# Tuning a helical minibinder against a neurotrophic factor homolog

The starting design is an 84-residue minibinder that lays its first helix against the target, with further contacts from its third helix and tail. The target is a mesencephalic astrocyte-derived neurotrophic factor homolog from Panpulmonata, possibly just one domain of it. All structures and binding outcomes here are computed, not measured.

Target sequence: MTFCLITKKEKNERDCEVCIGTIKKFKKEISDELYDNTEKLEAVFRKFCKKFPNGGKENRFCYYVGGTEDAATGILSNVIKPLSYHLPANKICEKLKAMDAQICELRHDVKPDYTKLNKMKVGELKKILSNWGEDSACKGCAEKSDFIKKIRE

Starting design: SMSKKERVREVKKAAKITTYLQMELGDFANPKNMALALSLIMQMDVLLTKVVKMLKNGEENAESERIIRELSELVKQAQEIDEN

A model of the two together, with the target as the first chain:
Amino acid sequence: MTFCLITKKEKNERDCEVCIGTIKKFKKEISDELYDNTEKLEAVFRKFCKKFPNGGKENRFCYYVGGTEDAATGILSNVIKPLSYHLPANKICEKLKAMDAQICELRHDVKPDYTKLNKMKVGELKKILSNWGEDSACKGCAEKSDFIKKIRE
Amino acid sequence: SMSKKERVREVKKAAKITTYLQMELGDFANPKNMALALSLIMQMDVLLTKVVKMLKNGEENAESERIIRELSELVKQAQEIDEN
């Protein structure tokens, strides 16, 4: 079993996953002509960021890079300029990581395979709830089915 | 069989990536990757010069399309090059 405290690798499979995913979504939504106008590209990126639920991982990414109204001003060019050069999402995120490590530490919550919950041991189900901070939410859970029901909620 | 929009898009993308590599040459830490970047710049400059002349002359034919597809392959290599 690999543990986070033991790894010394610079690269992590989940590294920058929110950053990369968010930038890829943005690239799919814009037309090719937009890359030639950085002012419009910036404005469209700000509108794109407004679509994400407040408090979600993509909303937090947008905040860190200056894409929300309440974010720091003047830092959004660190995303827009590399975009205008047609850099791939992973390269853009590497550059962003060098500037603010929080950007690449954003990761989506781990979701269990809901189709296989019945095959998991009770200890594994408890671990899922613990990882969600829901240890006390299963007060009164005694049987495997109780834990599964709580996870599906 | 490329459309006019596709030709313009790919040529512009290649030009911007070439500019990016030119600006970043001094930041390459690995000499092998710096040499690769320089090689890509030189190849793309030659092809861009040729295809821009062809398109200005209205030569939207199989040869200009072949050059644009070659540029697109070079762009992929440039986008993947490791600066470290």
């Amino acid at each position: 079993m690999t543990f986070c405290l033991i790894t010394k690798k610079e690269k992590n499979e989940r590294d920058c996953e929110v950053c990369i995913g968010t930038i890829k979504k943005f690239k799919k939504e814009i037309s090719d002509e937009l890359y030639d106008n950085t002012e419009k590209l910036e404005a469209v990126f700000r509108k794109f960021c407004k679509k994400f639920p407040n408090g979600g991982k993509e909303n937090r990414f947008c905040y860190y890079v200056g894409g929300t109204e309440d974010a720091a001003t003047g830092i959004l060019s660190n995303v827009i300029k590399p975009l205008s050069y047609h850099l791939p999402a992973n390269k853009i995120c590497e550059k962003l990581k060098a500037m603010d490590a929080q950007i690449c530490e954003l990761r989506h919550d781990v979701k269990p395979d809901y189709t296989k919950l019945n095959k998991m041991k009770v200890g594994e189900l408890k671990k899922i709830l613990s990882n969600w901070g829901e240890d006390s939410a299963c007060k009164g859970c005694a049987e495997k089915s109780d834990f599964i029901k709580k996870i599906r909620e | 069989s490329m459309s006019k929009k596709e030709r313009v898009r790919e040529v512009k993308k290649a030009a911007k990536i070439t500019t990016y590599l030119q600006m970043e040459l001094g930041d390459f830490a690995n000499p092998k990757n710096m040499a690769l970047a320089l090689s890509l710049i030189m190849q793309m400059d030659v092809l861009l010069t040729k295809v821009v002349k062809m398109l200005k002359n209205g030569e939207e034919n199989a040869e200009s399309e072949r050059i644009i597809r070659e540029l697109s392959e070079l762009v992929k290599q440039a986008q993947e090059i490791d600066e470290n």

Along the binder's first helix, Arg9 forms a salt bridge with target Asp32, Lys12 and Lys16 pair with target Asp36, and Glu24 pairs with target Lys95. Binder Lys13, Lys16, Ile17, Tyr20 and Met23 cover a patch formed by the target's Tyr85, His86 and Leu87. Farther along, binder Gln79 hydrogen-bonds to the backbone of His86, and the backbone of binder Ile81 to target Lys91.

## Trial 1: A62K

Binder Ala62, on the third helix, has no lasting contact with the target. What does a lysine do here?

Result: The change is predicted to be neutral and is not kept. Lys62 does not engage the target either, which probably explains the indifference.

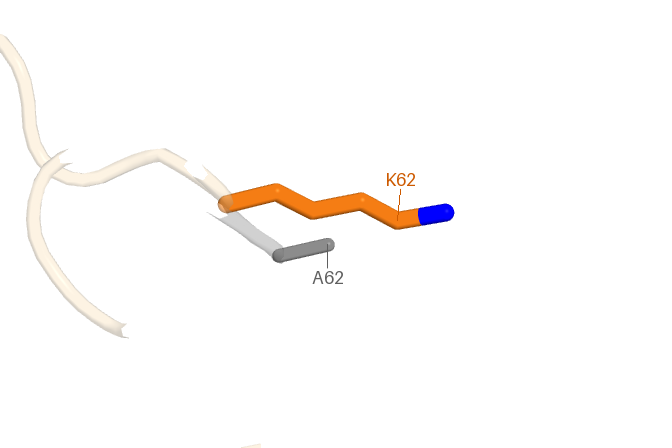
A62K, with the old side chain gray and the new one orange; target residues, blue in close-ups, are too distant to appear. These views use one predicted model apiece and draw its polar contacts as dashes; some don't hold up in repeat predictions, and the text doesn't count them.

## Trial 2: E24D

Binder Glu24 pairs with target Lys95. What happens with the same charge on a shorter side chain?

Result: The variant ranks lower and cannot be placed reliably on the target. Aspartate may lack the reach for the salt bridge.

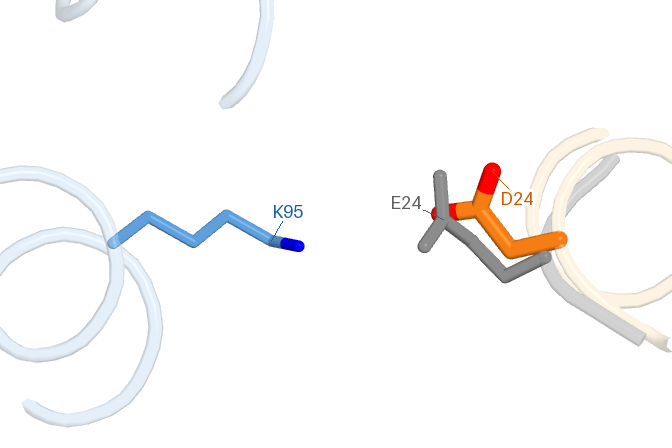
E24D laid onto the earlier design's pose, with target Lys95.

## Trial 3: R9M/K12R/E83D

Binder Arg9 and Lys12 pair with target Asp32 and Asp36, while Glu83, in the tail, grazes target Lys91 and Lys95. How does changing all three fare?

Result: A weaker binder is expected, and its pose is uncertain. Losing the charge at position 9 is a plausible cause, but the changes cannot be separated.

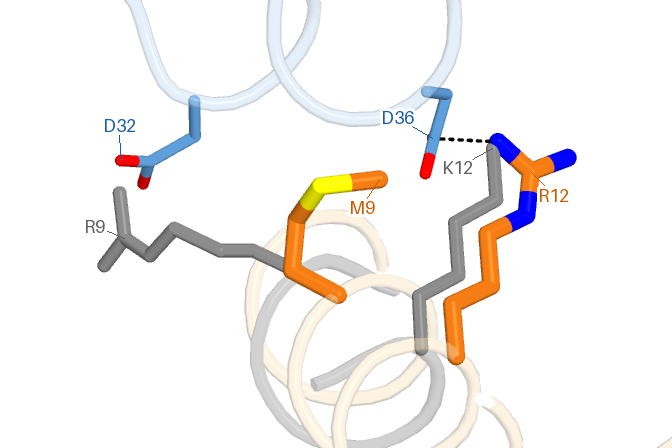
R9M and K12R, with target Asp32 and Asp36.

## Trial 4: M23E

Binder Met23, on the first helix, rests against target Tyr85. What if it becomes an acid?

Result: M23E ranks higher and becomes the working design. Glu23 forms a salt bridge with target Lys81 and a hydrogen bond with Tyr85. These polar contacts, which methionine did not make, seem to outweigh the loss of packing between binder Ile17 and target His86.

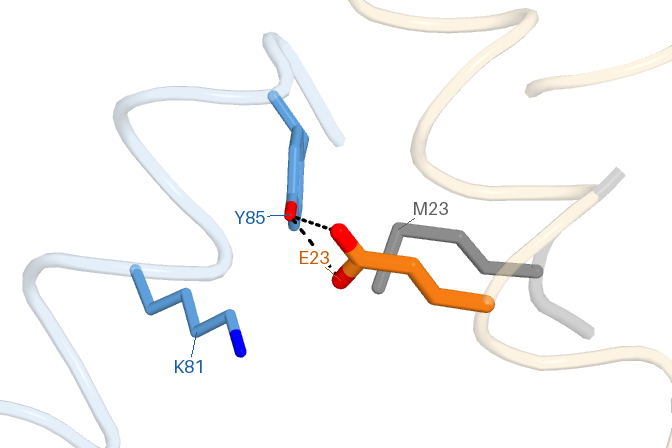
M23E, with target Lys81 and Tyr85.

## Trial 5: I17Y

Binder Ile17, midway along the first helix, now only brushes target Tyr85, His86 and Leu87. How does a large ring fare there?

Result: It ranks far lower, with no dependable pose. Tyrosine may be too bulky for the space between the helix and the target's loop.

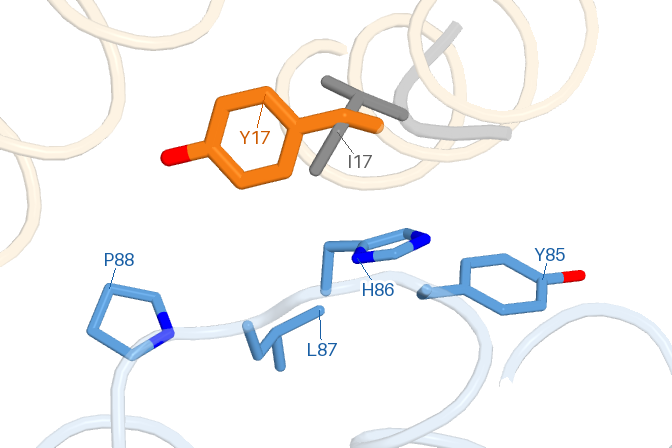
I17Y, with target Tyr85, His86, Leu87 and Pro88.

## Trial 6: Y20H

Binder Tyr20 lies against target Tyr85, Leu87 and Lys95. What does histidine's smaller ring do?

Result: The change is predicted to be deleterious. His20 still meets Tyr85 and Leu87 but misses Lys95, and binder Lys16 loses its packing against Tyr85. The smaller ring probably covers too little of the patch.

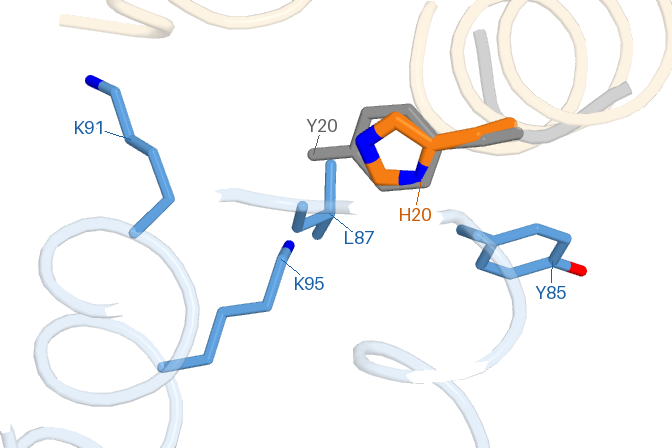
Y20H, with target Tyr85, Leu87, Lys91 and Lys95.

## Trial 7: K13V

Binder Lys13 leans on target His86 without forming a salt bridge. What happens with a short, nonpolar valine?

Result: The variant is expected to be a stronger binder, and K13V joins M23E in the working design. Val13 touches the same histidine, so contacts alone do not explain the gain. A nonpolar neighbour may simply suit that ring better.

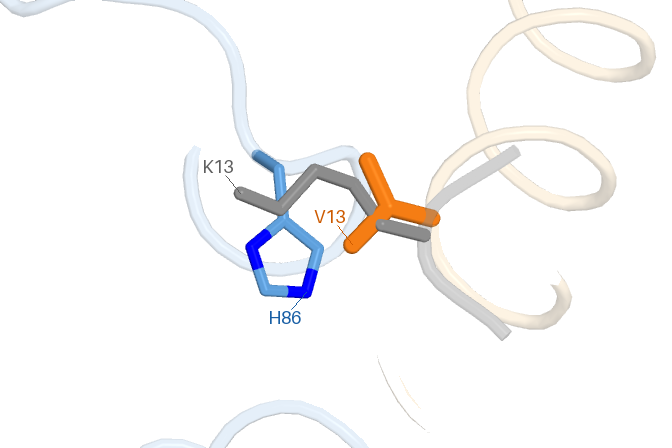
K13V, with target His86.

## Trial 8: E23M

Binder Glu23 bonds with target Lys81 and Tyr85. With Val13 in place, how does a return to methionine compare?

Result: The reversal ranks lower. Met23 settles against Tyr85 without the polar bonds, and a distant salt bridge from binder Lys5 to target Glu33 also disappears. This supports the idea that glutamate's bonds matter here.

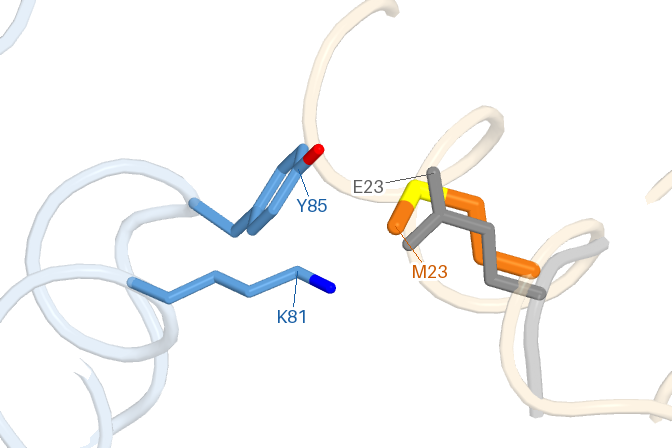
E23M, with target Lys81 and Tyr85.

## Trial 9: R9Q/Y20V/E83Q

Binder Arg9 pairs with target Asp32, Tyr20 covers the target's Tyr85 patch, and Glu83 now pairs with target Lys95. What follows from neutralizing both charges and replacing the ring with valine?

Result: The combination is predicted to be strongly deleterious, and no clear binding mode emerges. Each change removes a group that contacted the target, so none can be singled out.

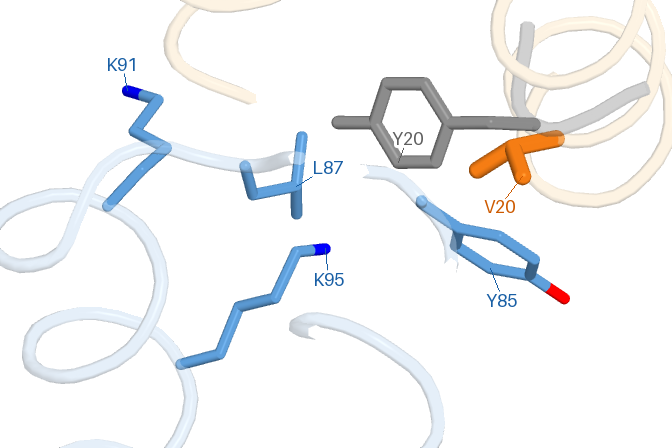
Y20V, with target Tyr85, Leu87, Lys91 and Lys95.

## Trial 10: E24F

Binder Glu24 still forms its salt bridge with target Lys95. What if phenylalanine takes its place?

Result: A weaker binder is expected. Phe24 finds target Tyr85, but that packing apparently does not repay the lost salt bridge. Together with E24D, this suggests that both charge and length count.

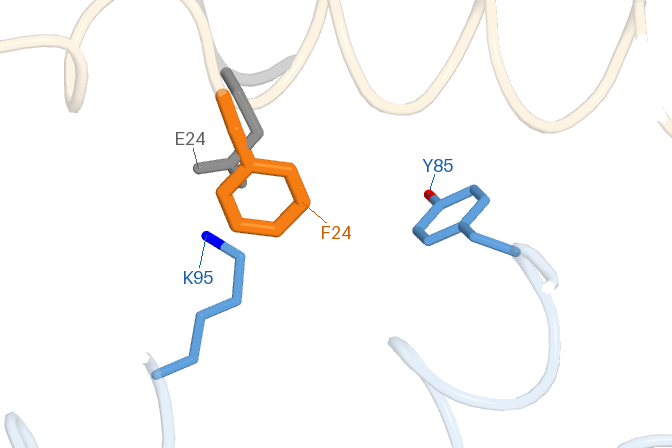
E24F, with target Tyr85 and Lys95.

## Trial 11: R9I

Binder Arg9 both packs against target Asp32 and pairs with its charge. How does isoleucine compare?

Result: R9I ranks lower. Ile9 keeps the packing without the salt bridge, and binder Lys5 loses its bridge to target Glu33. Packing alone seems insufficient on this acidic stretch.

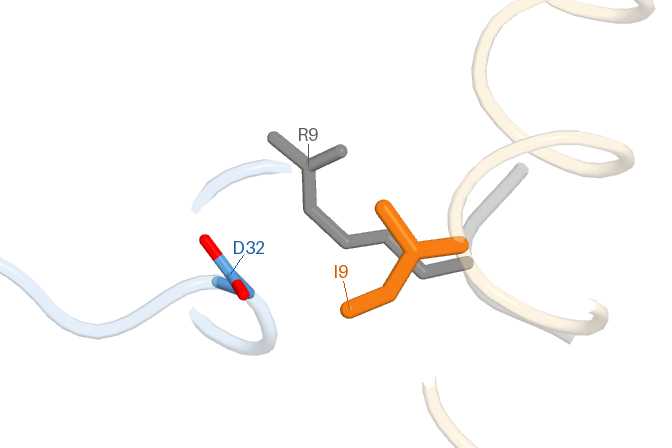
R9I, with target Asp32.

## Trial 12: Y20R

Binder Tyr20 spans target Tyr85, Leu87 and Lys95. What does a long, positively charged arginine do there?

Result: The variant is expected to be a much weaker binder, and its placement is unresolved. Losing the ring while bringing positive charge near Lys95 is a likely reason.

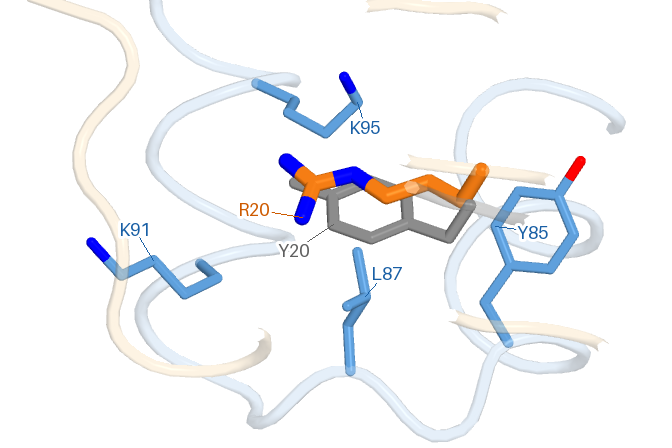
Y20R, with target Tyr85, Leu87, Lys91 and Lys95.

## Trial 13: Y20I

The target patch under binder Tyr20, including Leu87, is partly hydrophobic. How does a branched, nonpolar isoleucine fare on it?

Result: Y20I ranks far lower and yields no trustworthy pose. Hydrophobicity apparently cannot stand in for a ring's flat shape and reach.

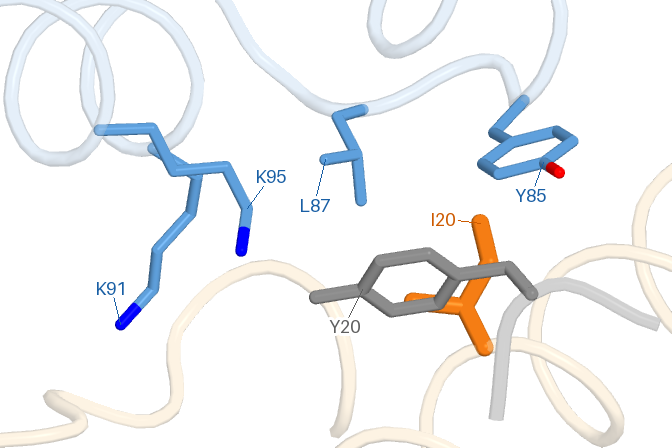
Y20I, with target Tyr85, Leu87, Lys91 and Lys95.

## Trial 14: V13I/D27N/A78G

Binder Val13 touches target His86, while Asp27 on the first helix and Ala78 on the third make no consistent target contact. What do these three modest swaps do together?

Result: The set is predicted to be beneficial, and all three enter the working design. Ile13 stays against His86, Asn27 and Gly78 remain unengaged, and binder Glu83 gains a salt bridge with target Lys91. Fuller packing or a repositioned tail could contribute, but no change is tested alone.

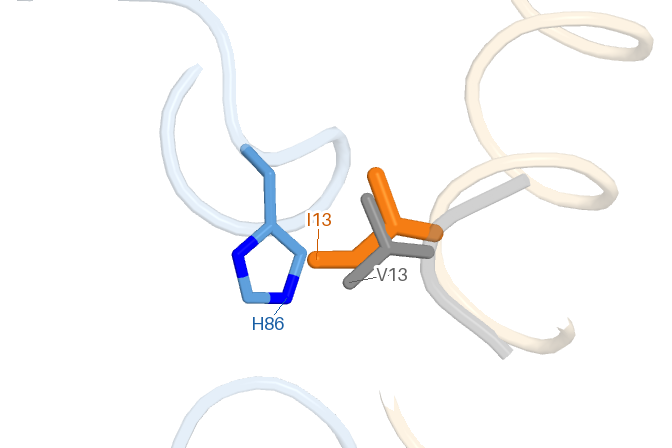
V13I, with target His86.

## Trial 15: Y20Q

Binder Tyr20 now hydrogen-bonds to target Lys95 in addition to its packing. What happens with glutamine, which can also form hydrogen bonds?

Result: The variant ranks far lower. Gln20 touches target Tyr85 and Leu87 but loses Lys95. Binder Thr19 also loses its packing against Tyr85, and binder Glu83 its bridge to Lys91, suggesting that the ring helps seat the surrounding interface.

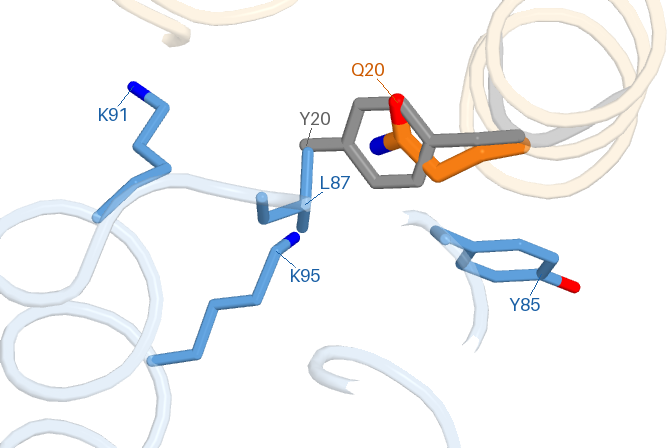
Y20Q, with target Tyr85, Leu87, Lys91 and Lys95.

## Trial 16: R9E

Binder Arg9 remains paired with target Asp32. What does reversing its charge do?

Result: The change is predicted to be deleterious. Glu9 puts a negative charge beside Asp32, probably turning attraction into repulsion.

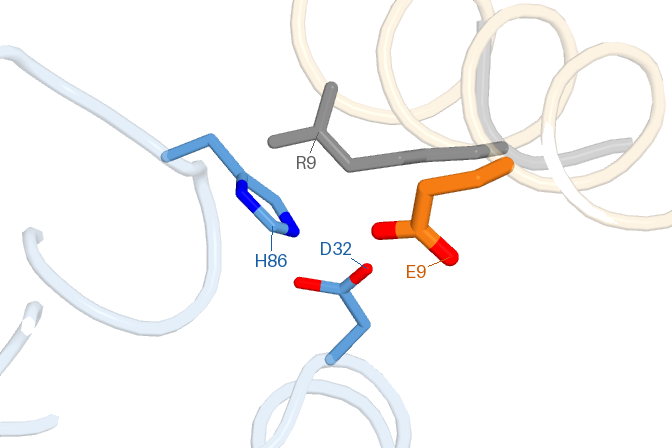
R9E, with target Asp32 and His86.

## The final design

The best design, from trial 14, carries K13I/M23E/D27N/A78G relative to the start. It ranks far higher than the starting design, and its interface is predicted with confidence.

Final sequence: SMSKKERVREVKIAAKITTYLQEELGNFANPKNMALALSLIMQMDVLLTKVVKMLKNGEENAESERIIRELSELVKQGQEIDEN

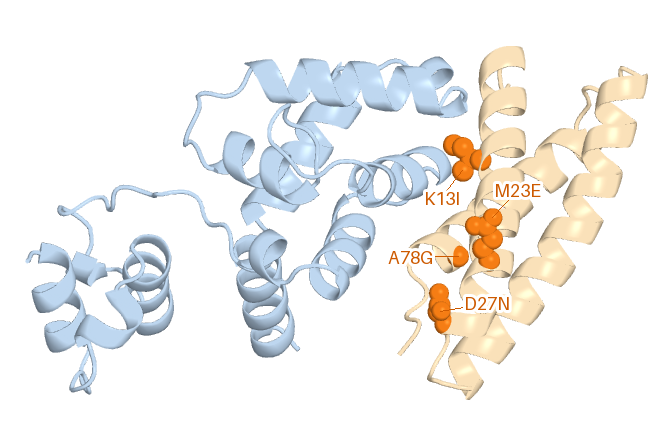
The final complex, with the target pale blue, the binder pale orange and side chains that differ from the start as orange spheres.

## What this target wants from a binder

The predictions favor a helix with an aromatic centre and oppositely charged ends. At the centre, binder Tyr20 covers target Tyr85, Leu87 and Lys95. Histidine is its least costly replacement, while every nonaromatic one tried ranks far lower. Nearby, a branched nonpolar residue is favored at binder position 13, against target His86.

At one end, binder Lys5, Arg9, Lys12 and Lys16 meet target Asp32, Glu33 and Asp36, though only Arg9 is tested on its own. At the other, the predictions favor glutamates at binder positions 23 and 24, facing target Lys81 and Lys95. Binder Gln79, Ile81 and Glu83 add supporting polar contacts whose individual worth is untested.

The changes to avoid, by these predictions, are replacing Tyr20, removing the positive charge at position 9, removing either glutamate at 23 and 24, and putting a bulky tyrosine at position 17.